We started from a nanobody of 114 residues that had no settled way of sitting on its target: the modelling could not place it with any confidence. That target was the competence protein TfoX from Pararhodobacter marinus, or possibly one domain of it.

The target sequence: MASSAETVAFMREQLSGAGMVEAKRMFGEWGLYLDGKFIGVICDDTLYLKDLPGARAAFPEAETAPPYPGAKPALVASPLLDEPERLCRVARAVWDDLPVPRPKTPRKKP

The starting nanobody: QVQLQESGGGLVQAGGSLRLSCAASGSISSFNSLGWYRQAPGKQREFVAISYKDLGFYAGSVKGRFTISRDNAKNTVYLQMNSLEPEDTAVYYCNVRRGNDKYWGQGTQVTVSA

Co-folded model of the target and the binder:
């Protein structure tokens, strides 16, 4: 259930039009963040976005599947990887339905 | 302008294999991504596979059974389809993307009988 660094880089590239995309490694998977919000995961070379009302409306034909055993089902977004404009709209729709991220604790200040 | 032509479709029994080919009129090494989609009667066109450089990405329903590949010297994209099921019956389309431009082939029919 691991995803390669090359896979993650491609997915970030296709999502780059949506905003600042970060992928953070998490034991055999990657947490995916857009402008500070956790919007999905990358597992087993597959892109998953949170199944929220806006994203479902923007991608109504989406397959829904758990990213790993026991996880809540998410939208399988890999079909949109060669449609970056639509992929970005779906990712933004997830973002719009999430609460505002909490400010990060300052690392250090002079 | 890029022209794409699929071939290799046909009738096959469940459990069988086919290899689809997609010949391009220009160099495929210049494209950002290469892919395969399919459309069954009465359904929307659905994603099957994408190749980015040497990476392949697959729909869950075909993962482990299908392999996308390319031969840059022949300007050809392939889809090796193993362990075919009746649910794989569809018209299969290849596509390529260069920048914001996306090009599609005409499609090739794959029919998998029980």
């Amino acid at each position: 259930m691991a995803s390669s660094a090359e896979t993650v880089a491609f997915m970030r590239e296709q999502l780059s039009g949506a905003g600042m995309v970060e992928a953070k490694r998490m034991f055999g998977e990657w947490g995916l963040y857009l402008d500070g919000k956790f919007i999905g995961v990358i597992c087993d070379d597959t892109l998953y976005l949170k199944d929220l009302p806006g994203a479902r409306a923007a991608f109504p034909e989406a397959e829904t599947a758990p990213p790993y055993p026991g996880a809540k089902p998410a939208l399988v977004a890999s079909p949109l990887l060669d449609e970056p404009e639509r992929l970005c709209r779906v990712a933004r729709a997830v973002w719009d339905d999430l609460p505002v991220p909490r400010p990060k604790t300052p690392r250090k200040k002079p | 302008q890029v022209q794409l032509q699929e071939s290799g479709g046909g009738l096959v029994q469940a459990g069988g294999s086919l290899r689809l080919s997609c010949a391009a009129s220009g160099s495929i090494s210049s494209f950002n991504s290469l892919g395969w989609y399919r459309q069954a009667p009465g359904k929307q066109r659905e994603f099957v596979a994408i190749s980015y450089k040497d990476l392949g990405f697959y729909a869950g329903s075909v993962k482990g059974r299908f392999t996308i590949s390319r031969d840059n010297a022949k300007n050809t994209v392939y889809l090796q389809m193993n362990s075919l099921e009746p649910e794989d019956t569809a018209v299969y389309y290849c596509n390529v993307r260069r920048g914001n431009d996306k090009y599609w082939g005409q499609g090739t029919q794959v029919t998998v009988s029980a």

Residues are numbered sequentially along each chain, with no antibody numbering scheme. Every structure and every effect on binding here came from computation, and none from experiment. Each variant was built on, and compared with, the best design up to that point, which I'll call the reference.

The first variant changed the nanobody's phenylalanine 57 to tyrosine, in CDR2. With the starting design unplaced, Phe57 had no contacts we could trust. The substitution was predicted to weaken binding. The variant could not be placed either, so we had no structural explanation for the cost of the added hydroxyl.

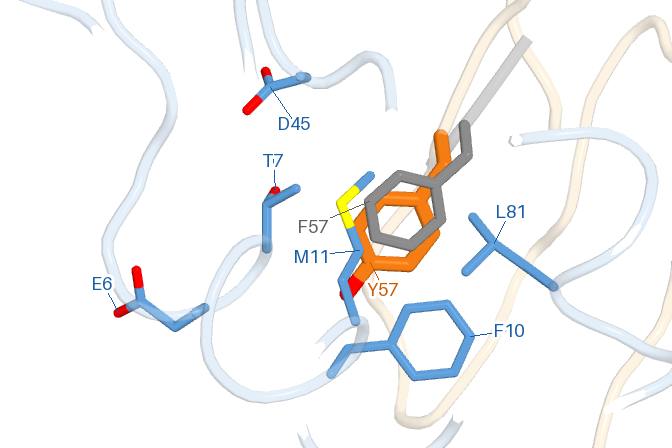
Phenylalanine 57 to tyrosine near the target's Phe10, Met11 and Leu81, with the old side chain gray, the new one orange and target residues blue, as in all the close-ups. Throughout, dashed lines are the polar contacts of just the one model drawn; the description keeps to bonds found in a majority of the models.

Over in CDR3, arginine 97, likewise without known partners, was changed to histidine. Predicted binding weakened. Histidine is shorter and mostly uncharged, but the pose stayed uncertain, and we could not say whether either property mattered.

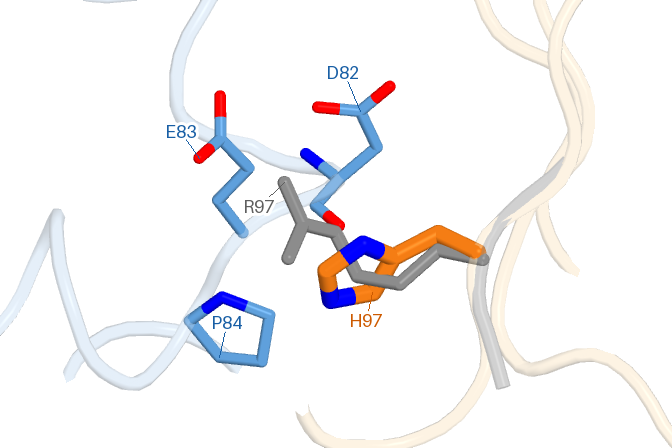
Arginine 97 to histidine with the target's Asp82, Glu83 and Pro84, the old binder laid onto the new pose.

Another variant took phenylalanine 57, still with no reliable contacts, to lysine. This too was predicted to weaken binding. A flexible, charged chain had replaced the aromatic ring, and no convincing pose emerged.

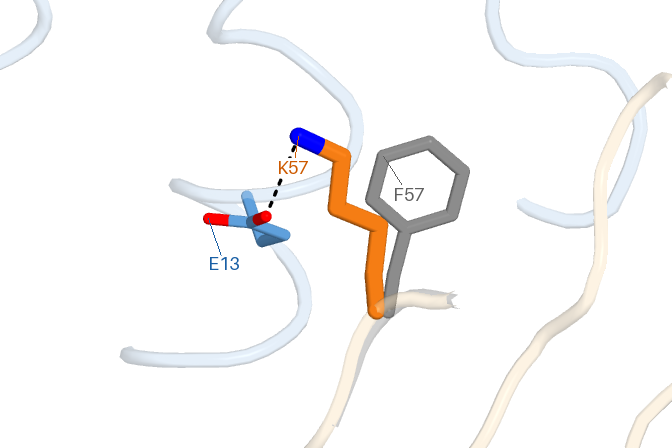
Phenylalanine 57 to lysine with the target's Glu13, the old binder laid onto the new pose.

Two CDR2 substitutions then came together, tyrosine 52 to threonine and leucine 55 to lysine, neither old residue having an established partner. The pair weakened computed binding. The nanobody remained unplaced, so neither substitution could be singled out, and the starting design was still the reference.

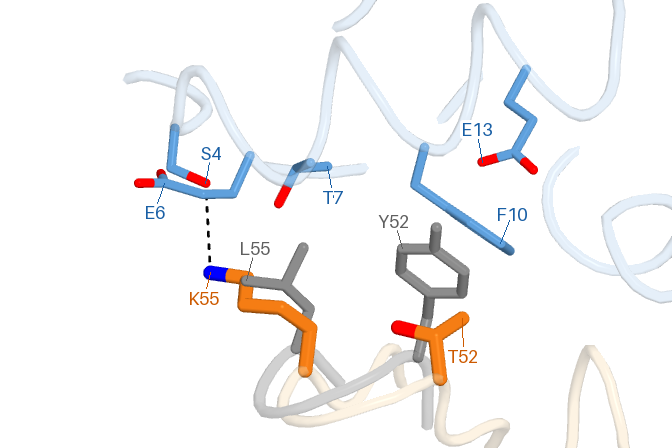
Tyrosine 52 to threonine and leucine 55 to lysine, with target residues including Glu6, Thr7 and Phe10.

Next came isoleucine 50 to leucine, also in CDR2 and also at a residue with no dependable contacts. It was predicted to strengthen binding greatly, and this variant became the reference. We now had a credible pose, with Leu50 resting against the target's Asp82. Isoleucine branches right beside the backbone and leucine one carbon further out, so the likely difference was shape: leucine may have let this face of the nanobody settle onto the target.

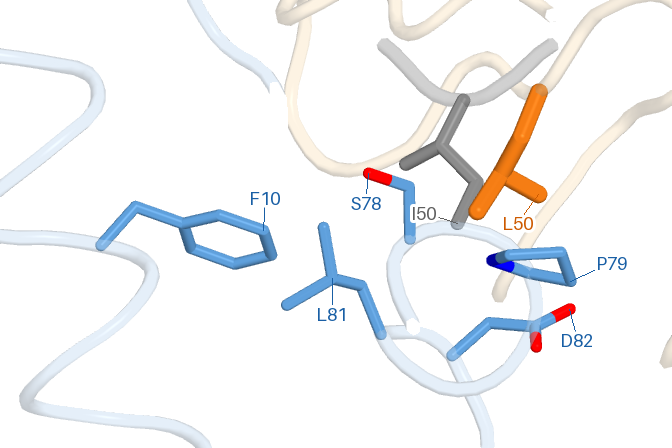
Isoleucine 50 to leucine, with the target's Phe10, Ser78, Pro79, Leu81 and Asp82.

With Leu50 carried forward, leucine 34 in CDR1, which made no lasting contact with the target, was changed to valine. Predicted binding was essentially unchanged, and the reference stayed. Val34 made no lasting contact either, so a modest change of size away from the interface seemed to be tolerated.

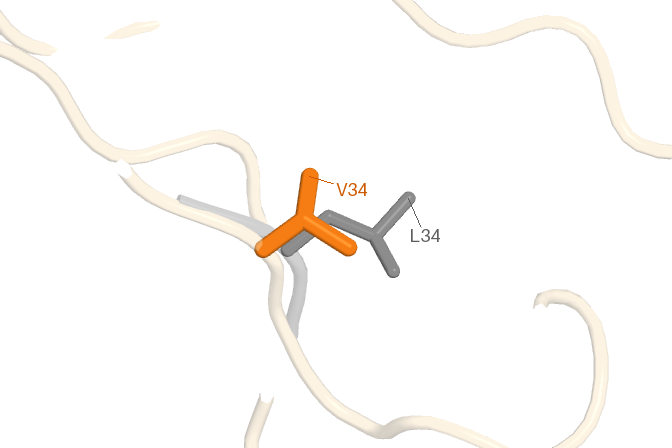
Leucine 34 to valine, with no target residue close enough to be drawn.

Phenylalanine 57 to tyrosine then came up again. In this reference, Phe57 lay against a hydrophobic patch formed by the target's Phe10, Met11 and Leu81. The substitution was predicted to weaken binding sharply, and the pose became unreliable. A hydroxyl needs both room and a hydrogen-bond partner, and this greasy patch probably offered it neither.

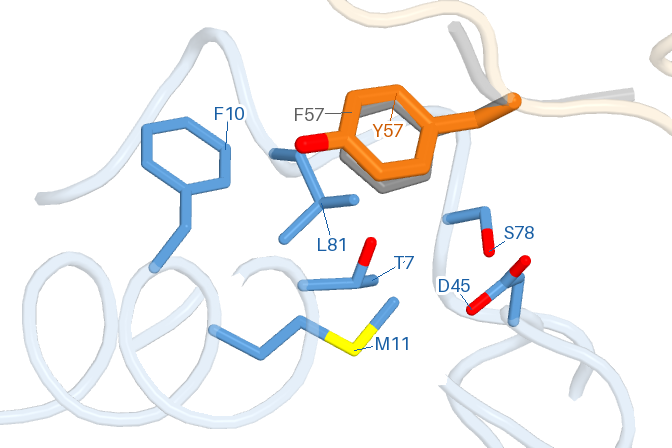
Phenylalanine 57 to tyrosine, with target residues including Phe10, Met11 and Leu81.

In CDR3, lysine 102 had no persistent contact with the target, and a variant changed it to arginine. Computed binding stayed about level, so Lys102 was retained. Yet Arg102 did form salt bridges with the target's Asp82 and Glu83. Charge pairs exposed to water often gain little more than they cost in lost hydration and freedom of movement, which may be why these added so little.

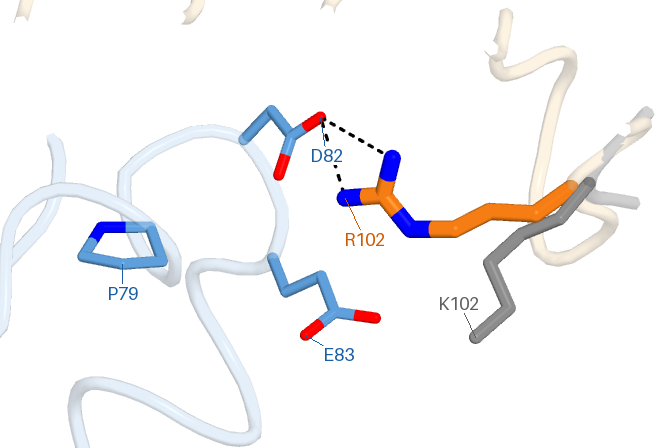
Lysine 102 to arginine, with the target's Pro79, Asp82 and Glu83.

The following variant combined leucine 50 to isoleucine with glycine 56 to threonine. Leu50 had been touching the target's Asp82, while Gly56, further along CDR2, had no regular partner. Together they were predicted to weaken binding greatly, and the nanobody could no longer be placed. Given the earlier comparison at position 50, the return to isoleucine could have accounted for this alone, leaving the effect of Thr56 unknown.

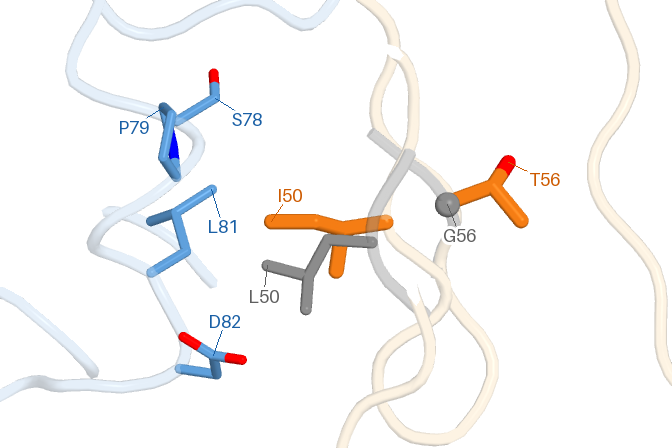
Leucine 50 to isoleucine and glycine 56 to threonine, with the target's Ser78, Pro79, Leu81 and Asp82.

Serine 33, in CDR1, sat against the target's Asp82 and made a hydrogen bond to it. Changing serine 33 to aspartate brought a large drop in predicted binding. No trustworthy pose survived. The likely reason was that a hydrogen-bond donor had been replaced by a negative charge, right beside another negative charge.

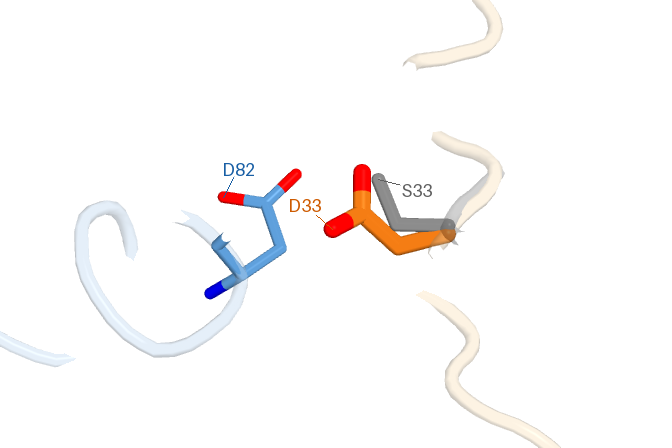
Serine 33 to aspartate with the target's Asp82, the variant laid onto the earlier design's pose.

Then leucine 50, the nonpolar neighbour of that same Asp82, went to asparagine. The prediction was for much weaker binding, with no dependable pose. Asparagine has roughly leucine's outline and could in principle hydrogen bond to an aspartate, but that was not enough. Taken with the isoleucine result, this suggested that the position needed both leucine's shape and its hydrophobic character.

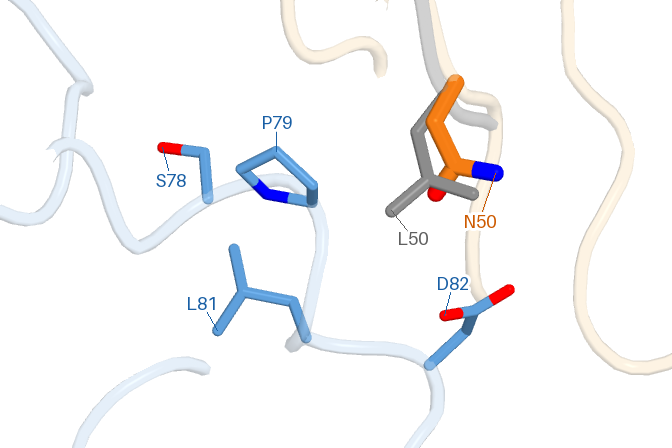
Leucine 50 to asparagine with the target's Ser78, Pro79, Leu81 and Asp82, the variant laid onto the earlier design's pose.

Back in CDR1, serine 33 to glutamate put a longer side chain in place of the hydrogen-bond partner of the target's Asp82. Binding was predicted to weaken severely, and the pose was again in doubt. The extra carbon presumably did nothing to relieve the repulsion between acids, and may have added crowding.

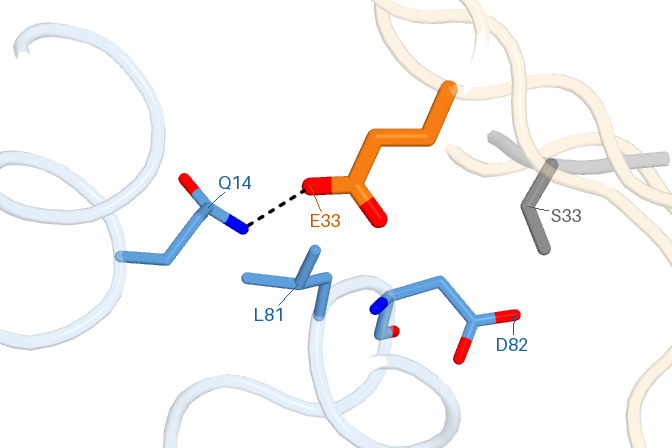
Serine 33 to glutamate, with the target's Gln14, Leu81 and Asp82.

Phenylalanine 57 to glycine removed the ring that lay on the target's Phe10, Met11 and Leu81. Modelled binding became far weaker, and the variant found no settled position. Glycine would leave that patch uncovered and loosen the backbone, so the ring looked like an anchor for the interface.

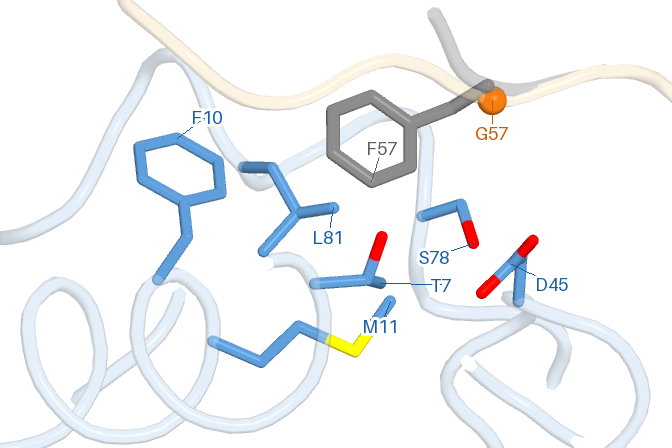
Phenylalanine 57 to glycine with target residues including Phe10, Met11 and Leu81, the variant laid onto the earlier design's pose.

The nanobody's tyrosine 52 leaned on the target's Phe10 and Asp82, and the next variant changed it to phenylalanine. This made no appreciable difference to predicted binding, and the reference was kept. Phe52 touched the same residues, which suggested that the hydroxyl had contributed little.

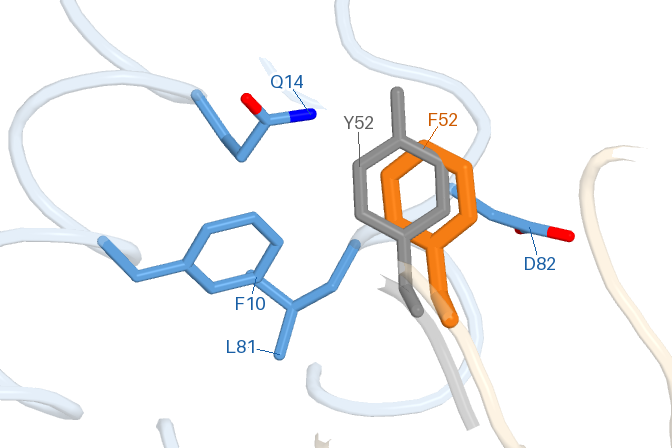
Tyrosine 52 to phenylalanine, with the target's Phe10, Gln14, Leu81 and Asp82.

Leucine 55 to phenylalanine arrived together with asparagine 100 to glycine. Leu55 had rested on Glu6 and Phe10, in a helix near the start of the target, while Asn100, in CDR3, made no consistent contact. The pair was predicted to strengthen binding, and both substitutions passed into the new reference. Phe55 kept the old contacts and added Thr7, and the nanobody's Tyr52 now reached the target's Leu81. Gly100 stayed clear of the target. A broader ring covering more of the helix was a plausible explanation, but glycine could have helped by reshaping CDR3, and no variant separated the two.

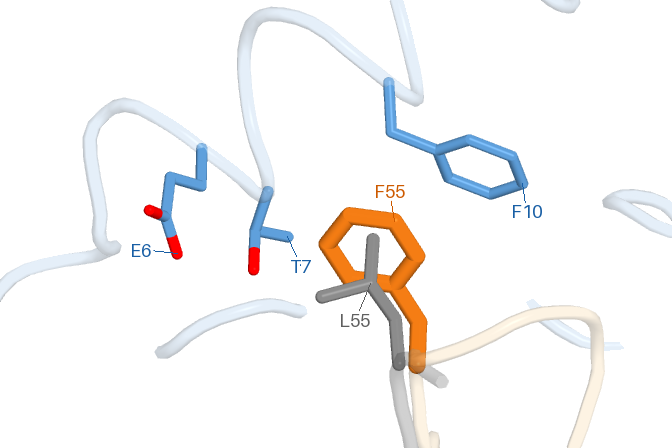
Leucine 55 to phenylalanine, with the target's Glu6, Thr7 and Phe10.

On that background, tyrosine 52, now touching the target's Phe10, Leu81 and Asp82, was changed to methionine. Predicted binding strengthened, and Met52 joined the reference. It touched exactly the same residues, so the contacts alone did not explain the gain. Since swapping one ring for another had made little difference earlier, a slimmer, flexible, nonpolar chain may simply have fitted this space more comfortably.

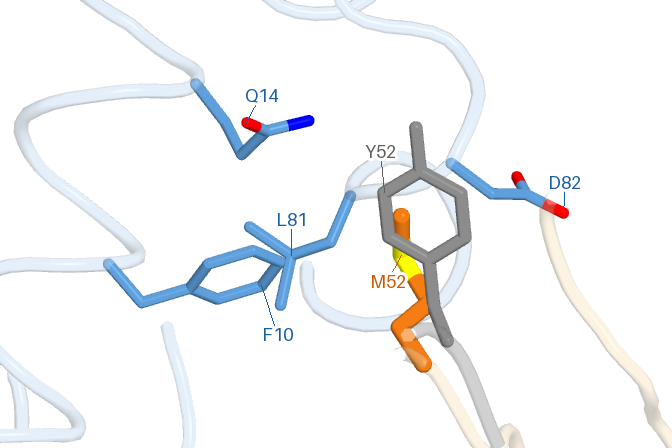
Tyrosine 52 to methionine, with the target's Phe10, Gln14, Leu81 and Asp82.

By now the nanobody's Phe57 was in contact with the target's Ser78 as well as Phe10, Met11 and Leu81. A variant changed phenylalanine 57 to leucine, and this was predicted to weaken binding drastically. The pose could no longer be trusted, so hydrophobicity alone appeared insufficient. With tyrosine, lysine, glycine and leucine all faring worse, the site seemed to call for a flat, full-sized ring without a polar tip.

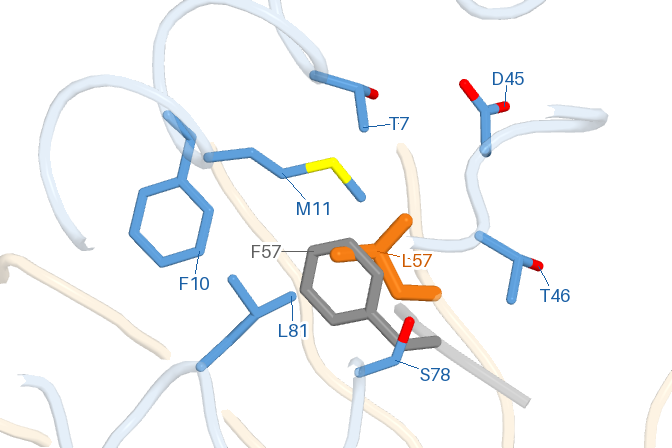
Phenylalanine 57 to leucine, with target residues including Phe10, Met11, Ser78 and Leu81.

Next door in CDR2, tyrosine 58 only grazed the target's Thr46. Changing tyrosine 58 to arginine gave much weaker computed binding. Arg58 brushed Thr46 just as lightly, so the contacts left the loss unexplained. The tyrosine may have been supporting the nanobody's own structure next to Phe57, though that was only a guess.

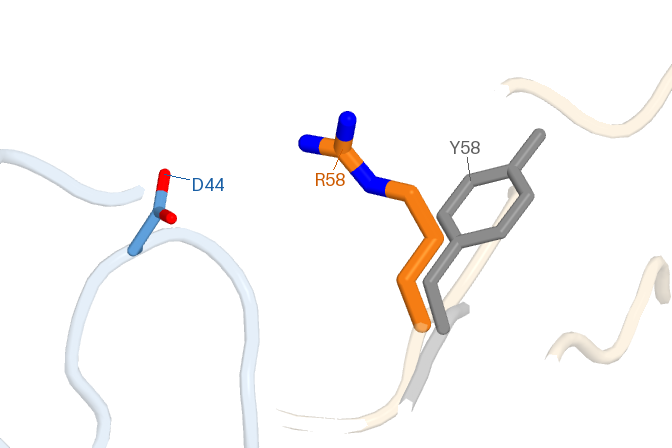
Tyrosine 58 to arginine, with the target's Asp44.

Serine 33 to glycine was then paired with arginine 97 to lysine. Ser33 had its hydrogen bond to the target's Asp82, and Arg97 lay against both Asp82 and Glu83, forming salt bridges with each. The combination was predicted to weaken binding, and the reference stood. Gly33 lost the hydrogen bond and hardly reached Asp82. Lys97 still touched both acids but bridged only to Asp82, and the nanobody's Phe57 picked up a contact with the target's Thr7. Either lost polar interaction could have mattered, and we could not divide the cost between them.

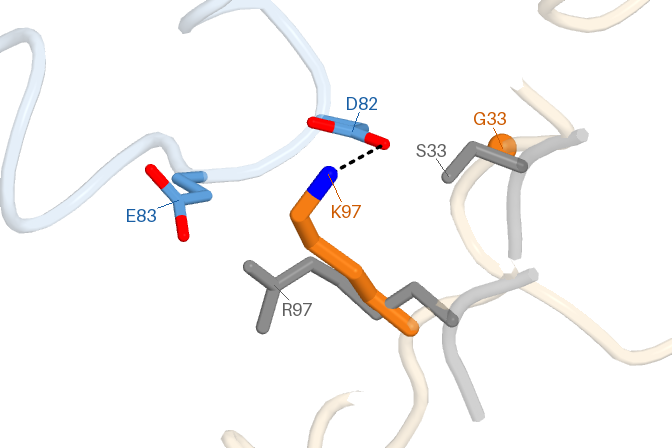
Serine 33 to glycine and arginine 97 to lysine, with the target's Asp82 and Glu83.

That left the Met52 variant as the best design overall. It carried four substitutions: isoleucine 50 to leucine, tyrosine 52 to methionine, leucine 55 to phenylalanine and asparagine 100 to glycine. Its interface was modelled with confidence, and it was predicted to bind far more strongly than the starting nanobody.

The final sequence: QVQLQESGGGLVQAGGSLRLSCAASGSISSFNSLGWYRQAPGKQREFVALSMKDFGFYAGSVKGRFTISRDNAKNTVYLQMNSLEPEDTAVYYCNVRRGGDKYWGQGTQVTVSA

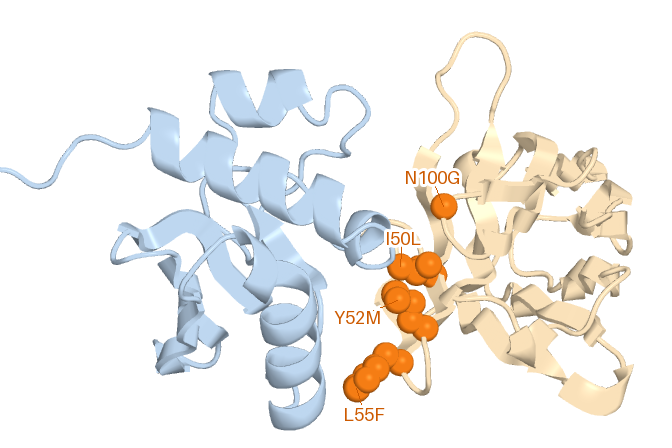
The whole final complex, with the target pale blue, the binder pale orange and the side chains that differ from the start as orange spheres.

So what did this target want? The predictions favored, first, a nonpolar CDR2 face over the target's helical patch of Phe10, Met11 and Leu81. The nanobody's position 57 needed phenylalanine, and position 50 needed leucine, which ended up against the target's Pro79 and Asp82. Flexible methionine was preferred at 52, while phenylalanine at 55 covered the target's Glu6, Thr7 and Phe10, although its predicted benefit was seen only alongside Gly100.

Second, the predictions favored complementing the target's acids, with a small hydrogen-bond donor, serine, at the nanobody's position 33 for Asp82, and arginine at 97 to span Asp82 and Glu83. Around this core, the nanobody's Lys53 lay on the target's Phe10, its framework Phe47 lay on Pro79, and its framework Lys63 formed a salt bridge with Asp44 and hydrogen bonds to Thr46 and the Asp44 backbone. Those three positions were never varied, so their worth remained untested.

What the predictions argued against was an acid at the nanobody's position 33, isoleucine or a polar amide at 50, a smaller or more polar side chain at 57, and arginine in place of Tyr58. Extra salt bridges from position 102 brought no clear predicted gain. The models favored a close nonpolar fit on the helical patch, with well-placed polar partners for the acids beside it.